# Mutating a minibinder against coiled-coil domain-containing protein 25

The target was coiled-coil domain-containing protein 25.

Target sequence: MSQMVYVFTSTVIEPPAVVFMGANDDENDRLIEFGSSKYIWFHMSGVSSAHVYLSLPNGMDIDTIPQALLDDCCQLVKANSKKGNKMTDASIVYTPWSNLSKTERMAVGEVGFHDENAVKMRKVARRINEVVNRLEKTKMKQIVDYRSVKKQLRNKRDGREQRNG

Starting binder sequence: METEEHILNQSLGDHVPLFGKVNEMKLEVDGVKIVVERLPDGRIRLRVSKSAPPEQREAARKRLEQFVSYVDAQN

In silico complex, binder last:
């Protein structure tokens, strides 16, 4: 099973930060399953939207993300929400990937949190086209074979390599 | 698929989605398909599809190499 993920770079910091977004709810579920502890998840509060992840640079944590970088991530989320794109004073929530809770009972694209107190919120007054357009110019498409991902995760957990290529 | 190979001395680490979990991924950069492979020693091999014209291939490769450079600087 392959997934298409959009990969962006934010040049508001140096070196530029990596930001990425699932192309649909199936791919959003795969990113929840196969994420990393360095990812910070961004989503509209109470409104359907893309799942946007910031890959934290080394030495940065959720409390030290520069304001301009938070703004880039929030603008990307907002721009990729059918209802949220035109909202004023939209609320964007963000939290570590490790705080996301996805159970088998949940619908595709549905997500909960292990700790509601670890979820942060940022308000975005309006869409800023300059920011969105700058990010869109950096976009690349990624395709990953999830069968290979599942196998490699199992091998890492077991401490062995099973393929000789 | 015929490809043009380039080996980079830089690393992507686990900053690129899911690539920290796998040793190979496919990217499409400006319409050019590029297979990105993590070598056993951690270096990156780019296999750029020759289906695109040479100028398009070179532009896409350079853009991807710049991206790898950005990611490597964050490791």
């Amino acid at each position: 099973m392959s997934q298409m993920v959009y990969v962006f770079t934010s040049t508001v910091i140096e070196p530029p930060a990596v930001v990425f977004m699932g192309a649909n709810d199936d791919e959003n579920d795969r990113l929840i399953e196969f994420g990393s502890s360095k990812y910070i998840w961004f989503h509209m509060s109470g409104v359907s939207s893309a799942h946007v992840y910031l890959s934290l640079p080394n030495g940065m944590d959720i409390d030290t993300i520069p304001q301009a970088l938070l703004d880039d991530c929030c603008q990307l989320v907002k721009a990729n929400s059918k209802k949220g794109n035109k909202m004023t004073d939209a609320s964007i929530v963000y939290t570590p990937w490790s705080n996301l809770s996805k159970t088998e009972r949940m619908a595709v694209g549905e997500v909960g949190f292990h700790d509601e107190n670890a979820v942060k919120m940022r308000k975005v007054a309006r869409r800023i086209n300059e920011v969105v357009n700058r990010l869109e110019k950096t976009k690349m498409k990624q395709i990953v074979d999830y069968r290979s991902v599942k196998k490699q995760l199992r091998n890492k957990r077991d401490g062995r390599e099973q393929r000789n290529g | 698929m015929e490809t043009e190979e380039h080996i980079l001395n830089q690393s992507l680490g686990d900053h690129v989605p899911l690539f920290g979990k796998v040793n190979e991924m496919k990217l499409e950069v400006d319409g050019v398909k590029i297979v990105v492979e993590r070598l056993p020693d951690g270096r990156i091999r780019l296999r750029v599809s020759k289906s695109a014209p040479p100028e398009q291939r070179e532009a896409a490769r350079k853009r991807l190499e710049q991206f790898v450079s950005y990611v490597d600087a964050q490791n």

All structures and outcomes below are computed predictions that have not been verified by measurement.

## 1. Gln74→Asn

The Gln74→Asn mutant was predicted to bind about as well as its parent, the starting design, which was retained. At the end of the binder's helix, the shorter amide still reached target Pro15 and Pro57 and still hydrogen-bonded to the Pro16 backbone.

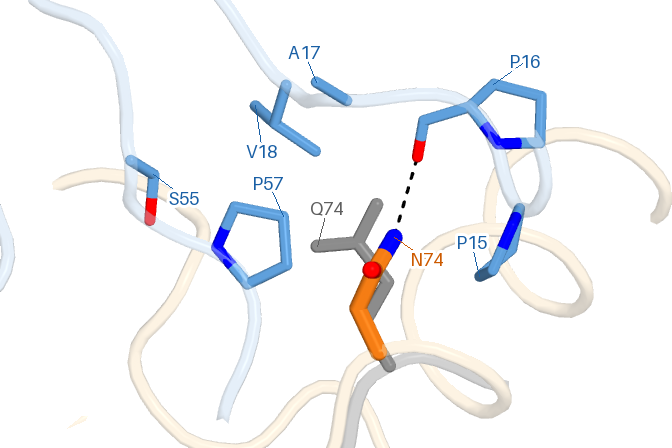
Gln74→Asn, with the old side chain in gray, the new one in orange, and target residues including Pro15, Pro16 and Pro57 in blue. In every panel, a dashed line is a polar contact in that particular model; only those that persist from model to model count as bonds in the text.

## 2. Pro17→Val

According to the model, Pro17→Val left binding essentially unaffected, and it was not kept. The loop proline had rested against target Phe20 and made a backbone hydrogen bond to Gln142, whereas valine only grazed target Tyr39. The contacts did not explain why this loss was tolerated.

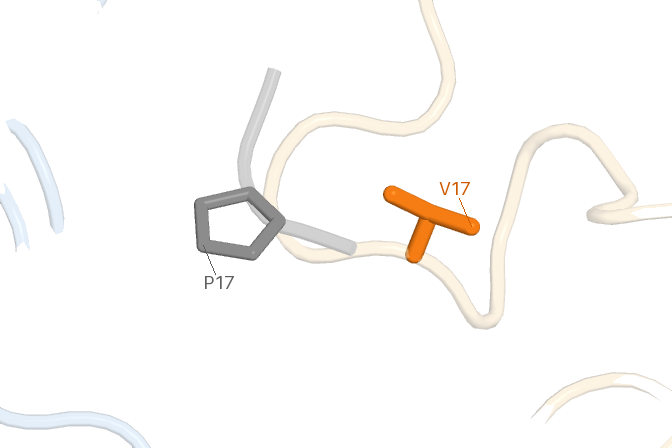
Pro17→Val, with the old binder laid onto the new pose and no target residue near enough to draw.

## 3. Leu64→Ala/Phe67→Gln/Ala73→Thr

Predicted binding under Leu64→Ala/Phe67→Gln/Ala73→Thr was impaired, so the parent stayed. On the binder's helix, Phe67 had covered target Val7, Thr9, Val18 and Met140. Glutamine added hydrogen bonds but left both valines. Thr73 lost target Pro15, and position 64 remained marginal. Uncovering a hydrophobic patch was a plausible cost, though no mutation was isolated.

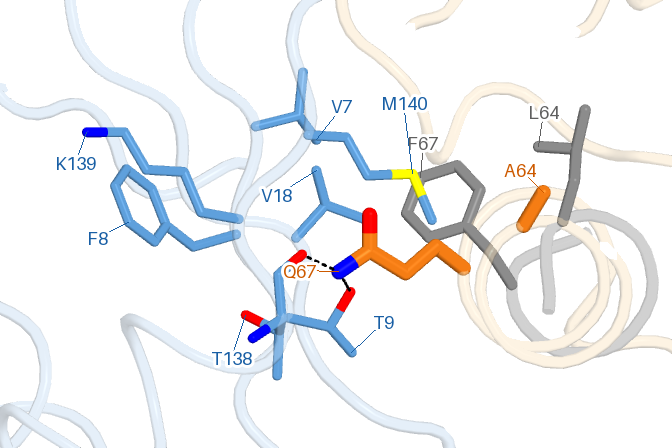
Phe67→Gln and Leu64→Ala near target Val7, Thr9, Val18 and Met140.

## 4. Val22→Tyr

The Val22→Tyr mutant was expected to bind less avidly than the parent and was dropped. The loop valine had nestled against Val149 and Gln152 of a target helix. Tyrosine found no steady contact, perhaps because its ring was too large for the space.

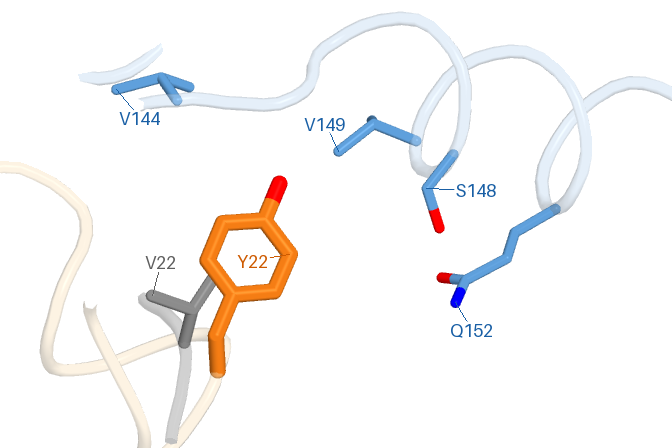
Val22→Tyr near target Val144, Val149 and Gln152.

## 5. Lys21→Tyr/Asn23→Thr/Tyr70→Val

In the model, Lys21→Tyr/Asn23→Thr/Tyr70→Val made little difference to binding and was not adopted. In the loop, Tyr21 kept lysine's contacts and added target Phe34 and Val149, while Thr23 made no steady contact. On the helix, Val70 still met target Pro16, but binder Gln74 slipped off target Pro15 and Pro57. Gains and losses may have cancelled.

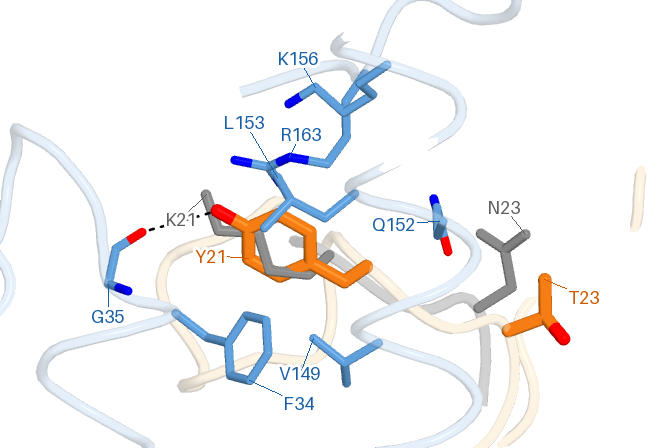
Lys21→Tyr and Asn23→Thr near target Phe34, Val149, Gln152 and Leu153.

## 6. Leu18→Phe/Gln74→Met

Computed binding under Leu18→Phe/Gln74→Met was improved, and this mutant became the parent. In the loop, Phe18 retained target Phe34, Val144 and Tyr146 and also reached Leu31, probably filling this hydrophobic site more fully. Met74 kept target Pro57, exchanging Pro15 and Pro16 for contact with Val18 and a main-chain hydrogen bond with Asn58. Neither mutation was tested alone.

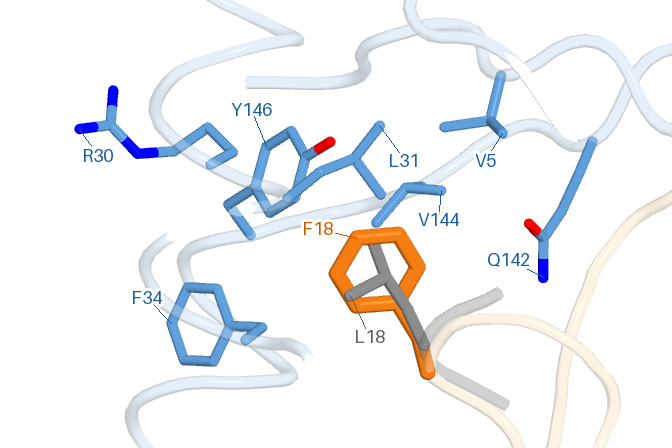
Leu18→Phe among target Leu31, Phe34, Val144 and Tyr146.

## 7. Tyr70→Asn

The Tyr70→Asn mutant was predicted to bind more avidly than the parent and replaced it. Tyrosine on the binder's helix had touched target Thr9 and Pro16, while the smaller asparagine touched only Pro16. The contacts did not account for the gain.

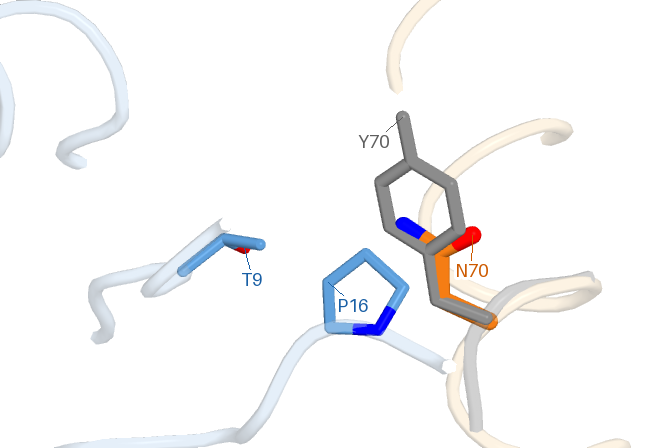
Tyr70→Asn beside target Thr9 and Pro16.

## 8. Phe18→Ile/Phe67→Lys

According to the model, Phe18→Ile/Phe67→Lys decreased binding sharply, and it was rejected. The binder could no longer be placed reliably. In the parent, Phe18 had lain against target Leu31, Phe34 and Val144, and Phe67 against Val7, Val18 and Met140. Removing both rings and bringing a charge to a nonpolar patch likely undermined the interface, though the blame could not be divided.

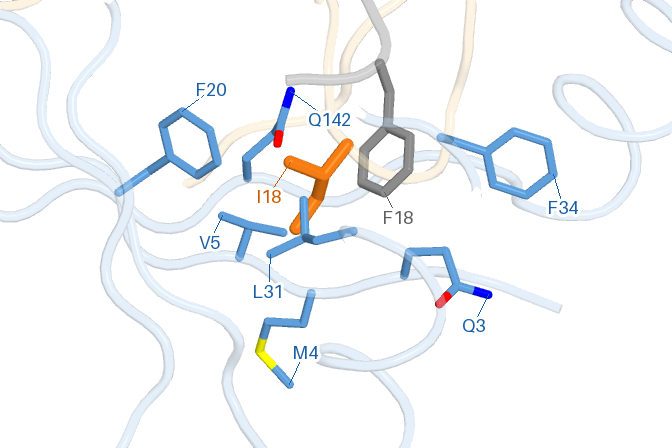
Phe18→Ile, with the mutant laid onto the parent's pose, near target Phe20, Leu31 and Phe34.

## 9. Lys26→Glu/Met74→Gln/Asn75→Gln

Modelled binding under Lys26→Glu/Met74→Gln/Asn75→Gln was preserved, and the parent stayed. Despite the charge reversal, strand residue 26 kept its main-chain bond with target Ile143. Gln74 regained its original contacts, and the terminal residue still only brushed target Asn58. Tolerance of the reversion at 74 hinted that Phe18 had mattered more in mutant 6.

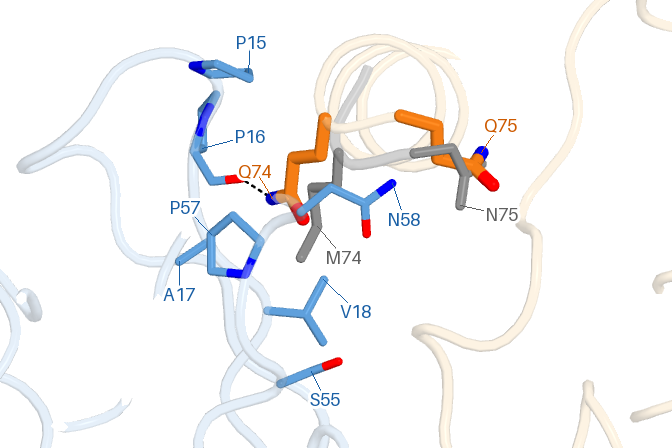
Met74→Gln and Asn75→Gln near target Pro15, Pro16, Pro57 and Asn58.

## 10. Asp14→Glu

The Asp14→Glu mutant was expected to bind much as the parent did and was not kept. The longer loop residue stayed against target Lys38 but lost the salt bridge to it. Hydrogen bonds to target Ser36 and Tyr39 may have compensated.

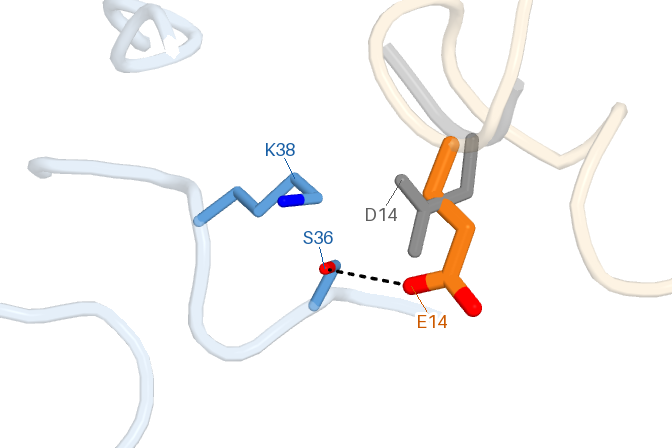
Asp14→Glu beside target Ser36 and Lys38.

## 11. Asp14→Glu/His15→Ile

In the model, Asp14→Glu/His15→Ile decreased binding, and it was discarded. Binder His15 had leaned on target Lys38 and hydrogen-bonded to Ser55, whereas the nonpolar isoleucine met only Val18. Glu14 also left target Lys38. Since Asp14→Glu alone had been neutral, losing the histidine was the likely cause.

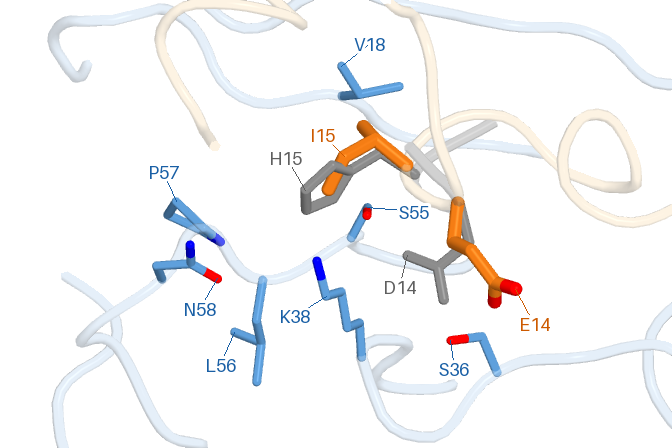
His15→Ile and Asp14→Glu near target Val18, Lys38 and Ser55.

## 12. Lys21→Met/Arg63→Trp

Predicted binding under Lys21→Met/Arg63→Trp was about the same, so the parent was retained. In the loop, Met21 held target Phe34 but gave up Gly35, Val149 and Leu153. On the helix, arginine's hydrogen bonds to the backbone of target Thr138 and Lys139 gave way to tryptophan lying against Thr138 and Met140. New packing may have offset the lost bonds.

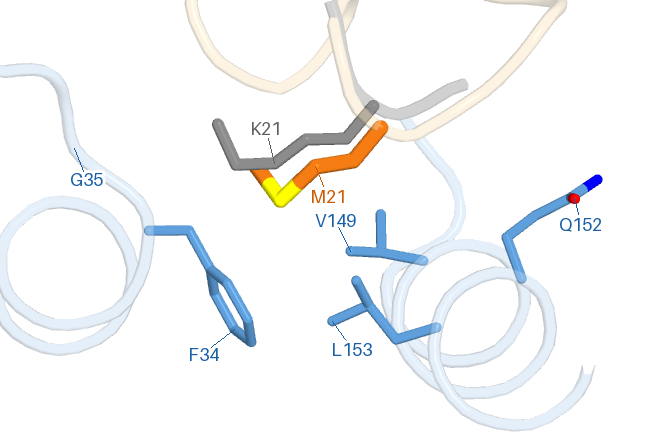
Lys21→Met near target Phe34, Gly35, Val149 and Leu153.

## 13. Leu64→Gln

The Leu64→Gln mutant was predicted to bind less avidly than the parent and was dropped. Both side chains at this helix position only skimmed target Met140, so the contacts offered little explanation. A polar amide may have been unwelcome beside that nonpolar surface.

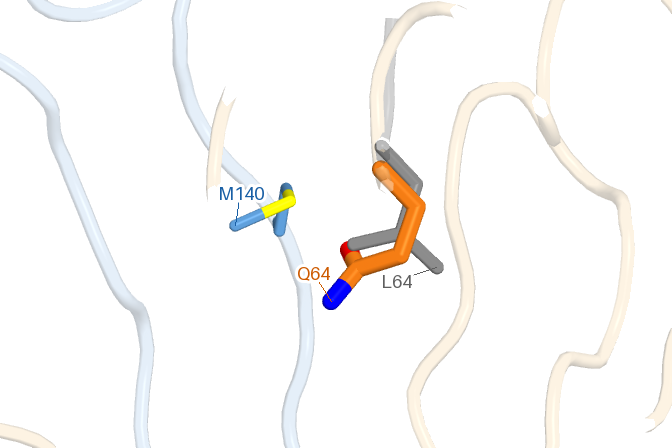
Leu64→Gln beside target Met140.

## 14. Asp14→Arg

According to the model, Asp14→Arg weakened binding, and it was rejected. The salt bridge and packing with target Lys38 disappeared, leaving this loop position only glancing contacts. Glutamate had lost the bridge without penalty, so the likelier problem was a positive charge near the lysine.

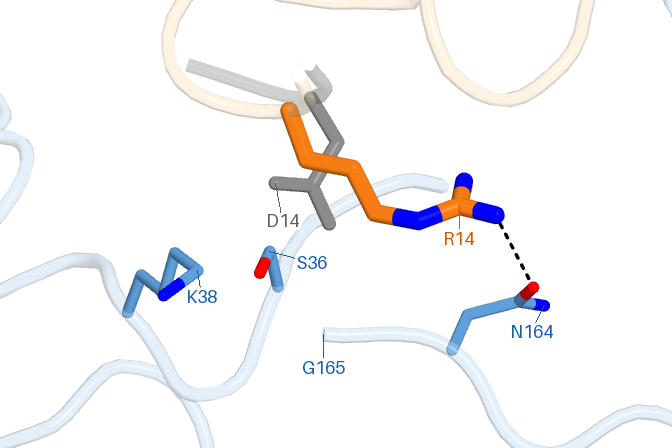
Asp14→Arg near target Ser36, Lys38 and Gly165.

## 15. Gly20→Thr/Leu27→Phe/Ala73→Gln

Computed binding under Gly20→Thr/Leu27→Phe/Ala73→Gln was improved, and all three mutations were carried forward. On the strand, Phe27 kept target Gln142 and added Met140, while binder Met25 and Leu64 settled against target Val144 and Met140, respectively. Loop residue Thr20 made no steady contact, and helix residue Gln73 met target Pro15 as alanine had. Fuller packing along the strand was a plausible, but not isolated, cause.

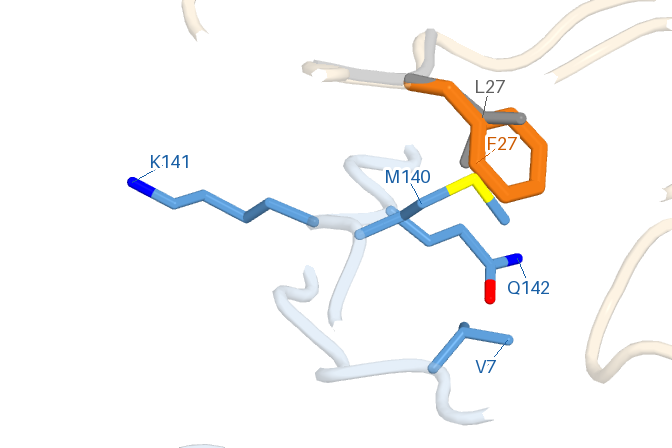
Leu27→Phe near target Val7, Met140 and Gln142.

## 16. Glu28→His

The Glu28→His mutant was expected to bind about as well as the parent and was not adopted. Histidine kept the strand's main-chain bond and packing with target Lys141 and added Ile143. A negative charge opposite this lysine appeared unnecessary.

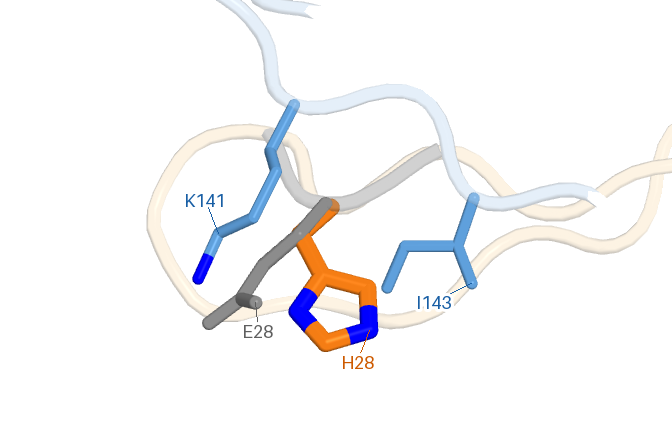
Glu28→His beside target Lys141 and Ile143.

## 17. Lys26→Arg

In the model, Lys26→Arg left binding essentially unchanged, and the parent stayed. Arginine added packing against target Ile143 and retained the main-chain bond. As with glutamate earlier, strand pairing seemed to matter more than the side chain.

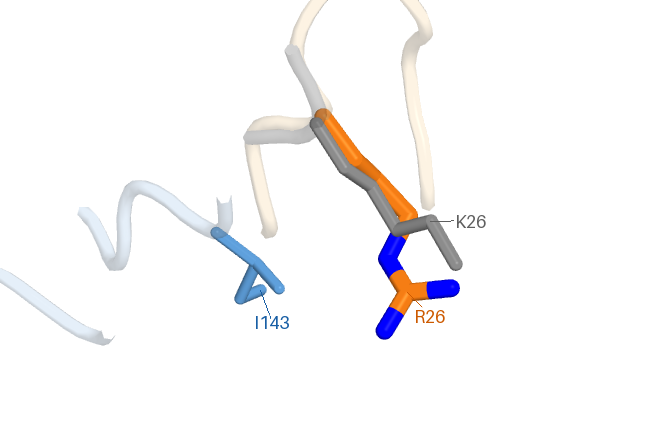
Lys26→Arg beside target Ile143.

## 18. Glu28→Asn/Val29→Met

Predicted binding under Glu28→Asn/Val29→Met was preserved, and the mutations were not kept. On the strand, Asn28 lost packing against target Lys141 but held the main-chain bond, which apparently sufficed. Met29 touched target Met140 as valine had, although binder Leu64 lost its contact there.

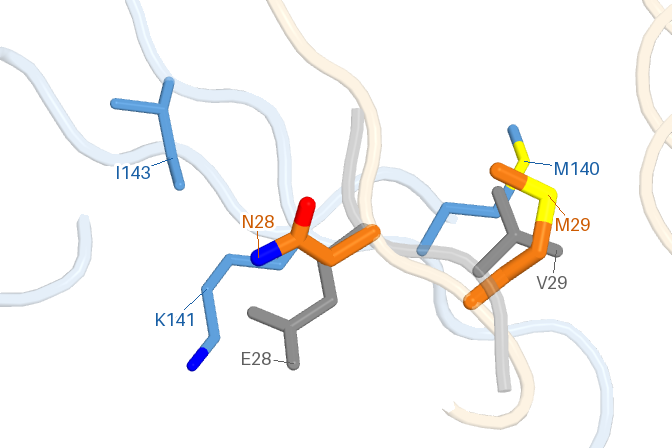
Glu28→Asn and Val29→Met near target Met140, Lys141 and Ile143.

## The final design and what the target wants

The best design was mutant 15, carrying Leu18→Phe/Gly20→Thr/Leu27→Phe/Tyr70→Asn/Ala73→Gln/Gln74→Met. It was predicted to bind far better than the start, with a confidently modelled interface.

Final binder sequence: METEEHILNQSLGDHVPFFTKVNEMKFEVDGVKIVVERLPDGRIRLRVSKSAPPEQREAARKRLEQFVSNVDQMN

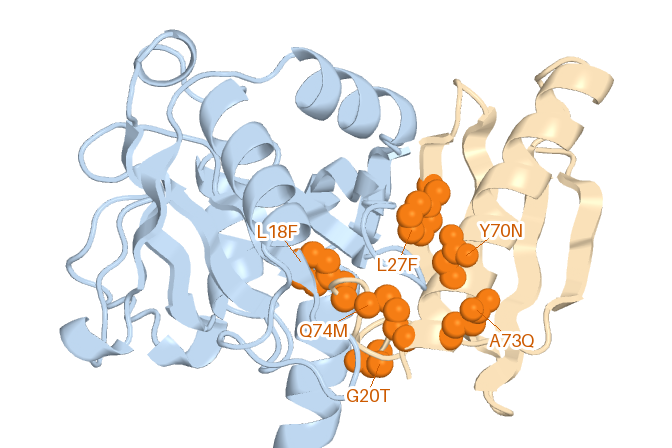
The final complex, with the target in pale blue, the binder in pale orange, and side chains that differ from the start as orange spheres.

The predictions favored hydrophobic packing around a paired strand. The best binder placed Phe18 against target Leu31, Phe34 and Val144, Phe27 against Met140 and Gln142, and Phe67 against Val7, Val18 and Met140, although none of these rings was tested alone. Binder positions 26 and 28 paired with target Ile143 and Lys141 through the main chain and accepted varied side chains.

In the binder's loop, the model preferred an acidic residue at 14 near target Lys38, histidine at 15 to hydrogen-bond with target Ser55, and a compact valine at 22. On the helix, it preferred leucine to glutamine at 64 and asparagine to tyrosine at 70, while position 74 was permissive.

The predictions argued against a positive charge at binder position 14, isoleucine at 15 and a bulky ring at 22. Both mutants with a polar or charged residue at 67 also fared worse, though each carried other mutations.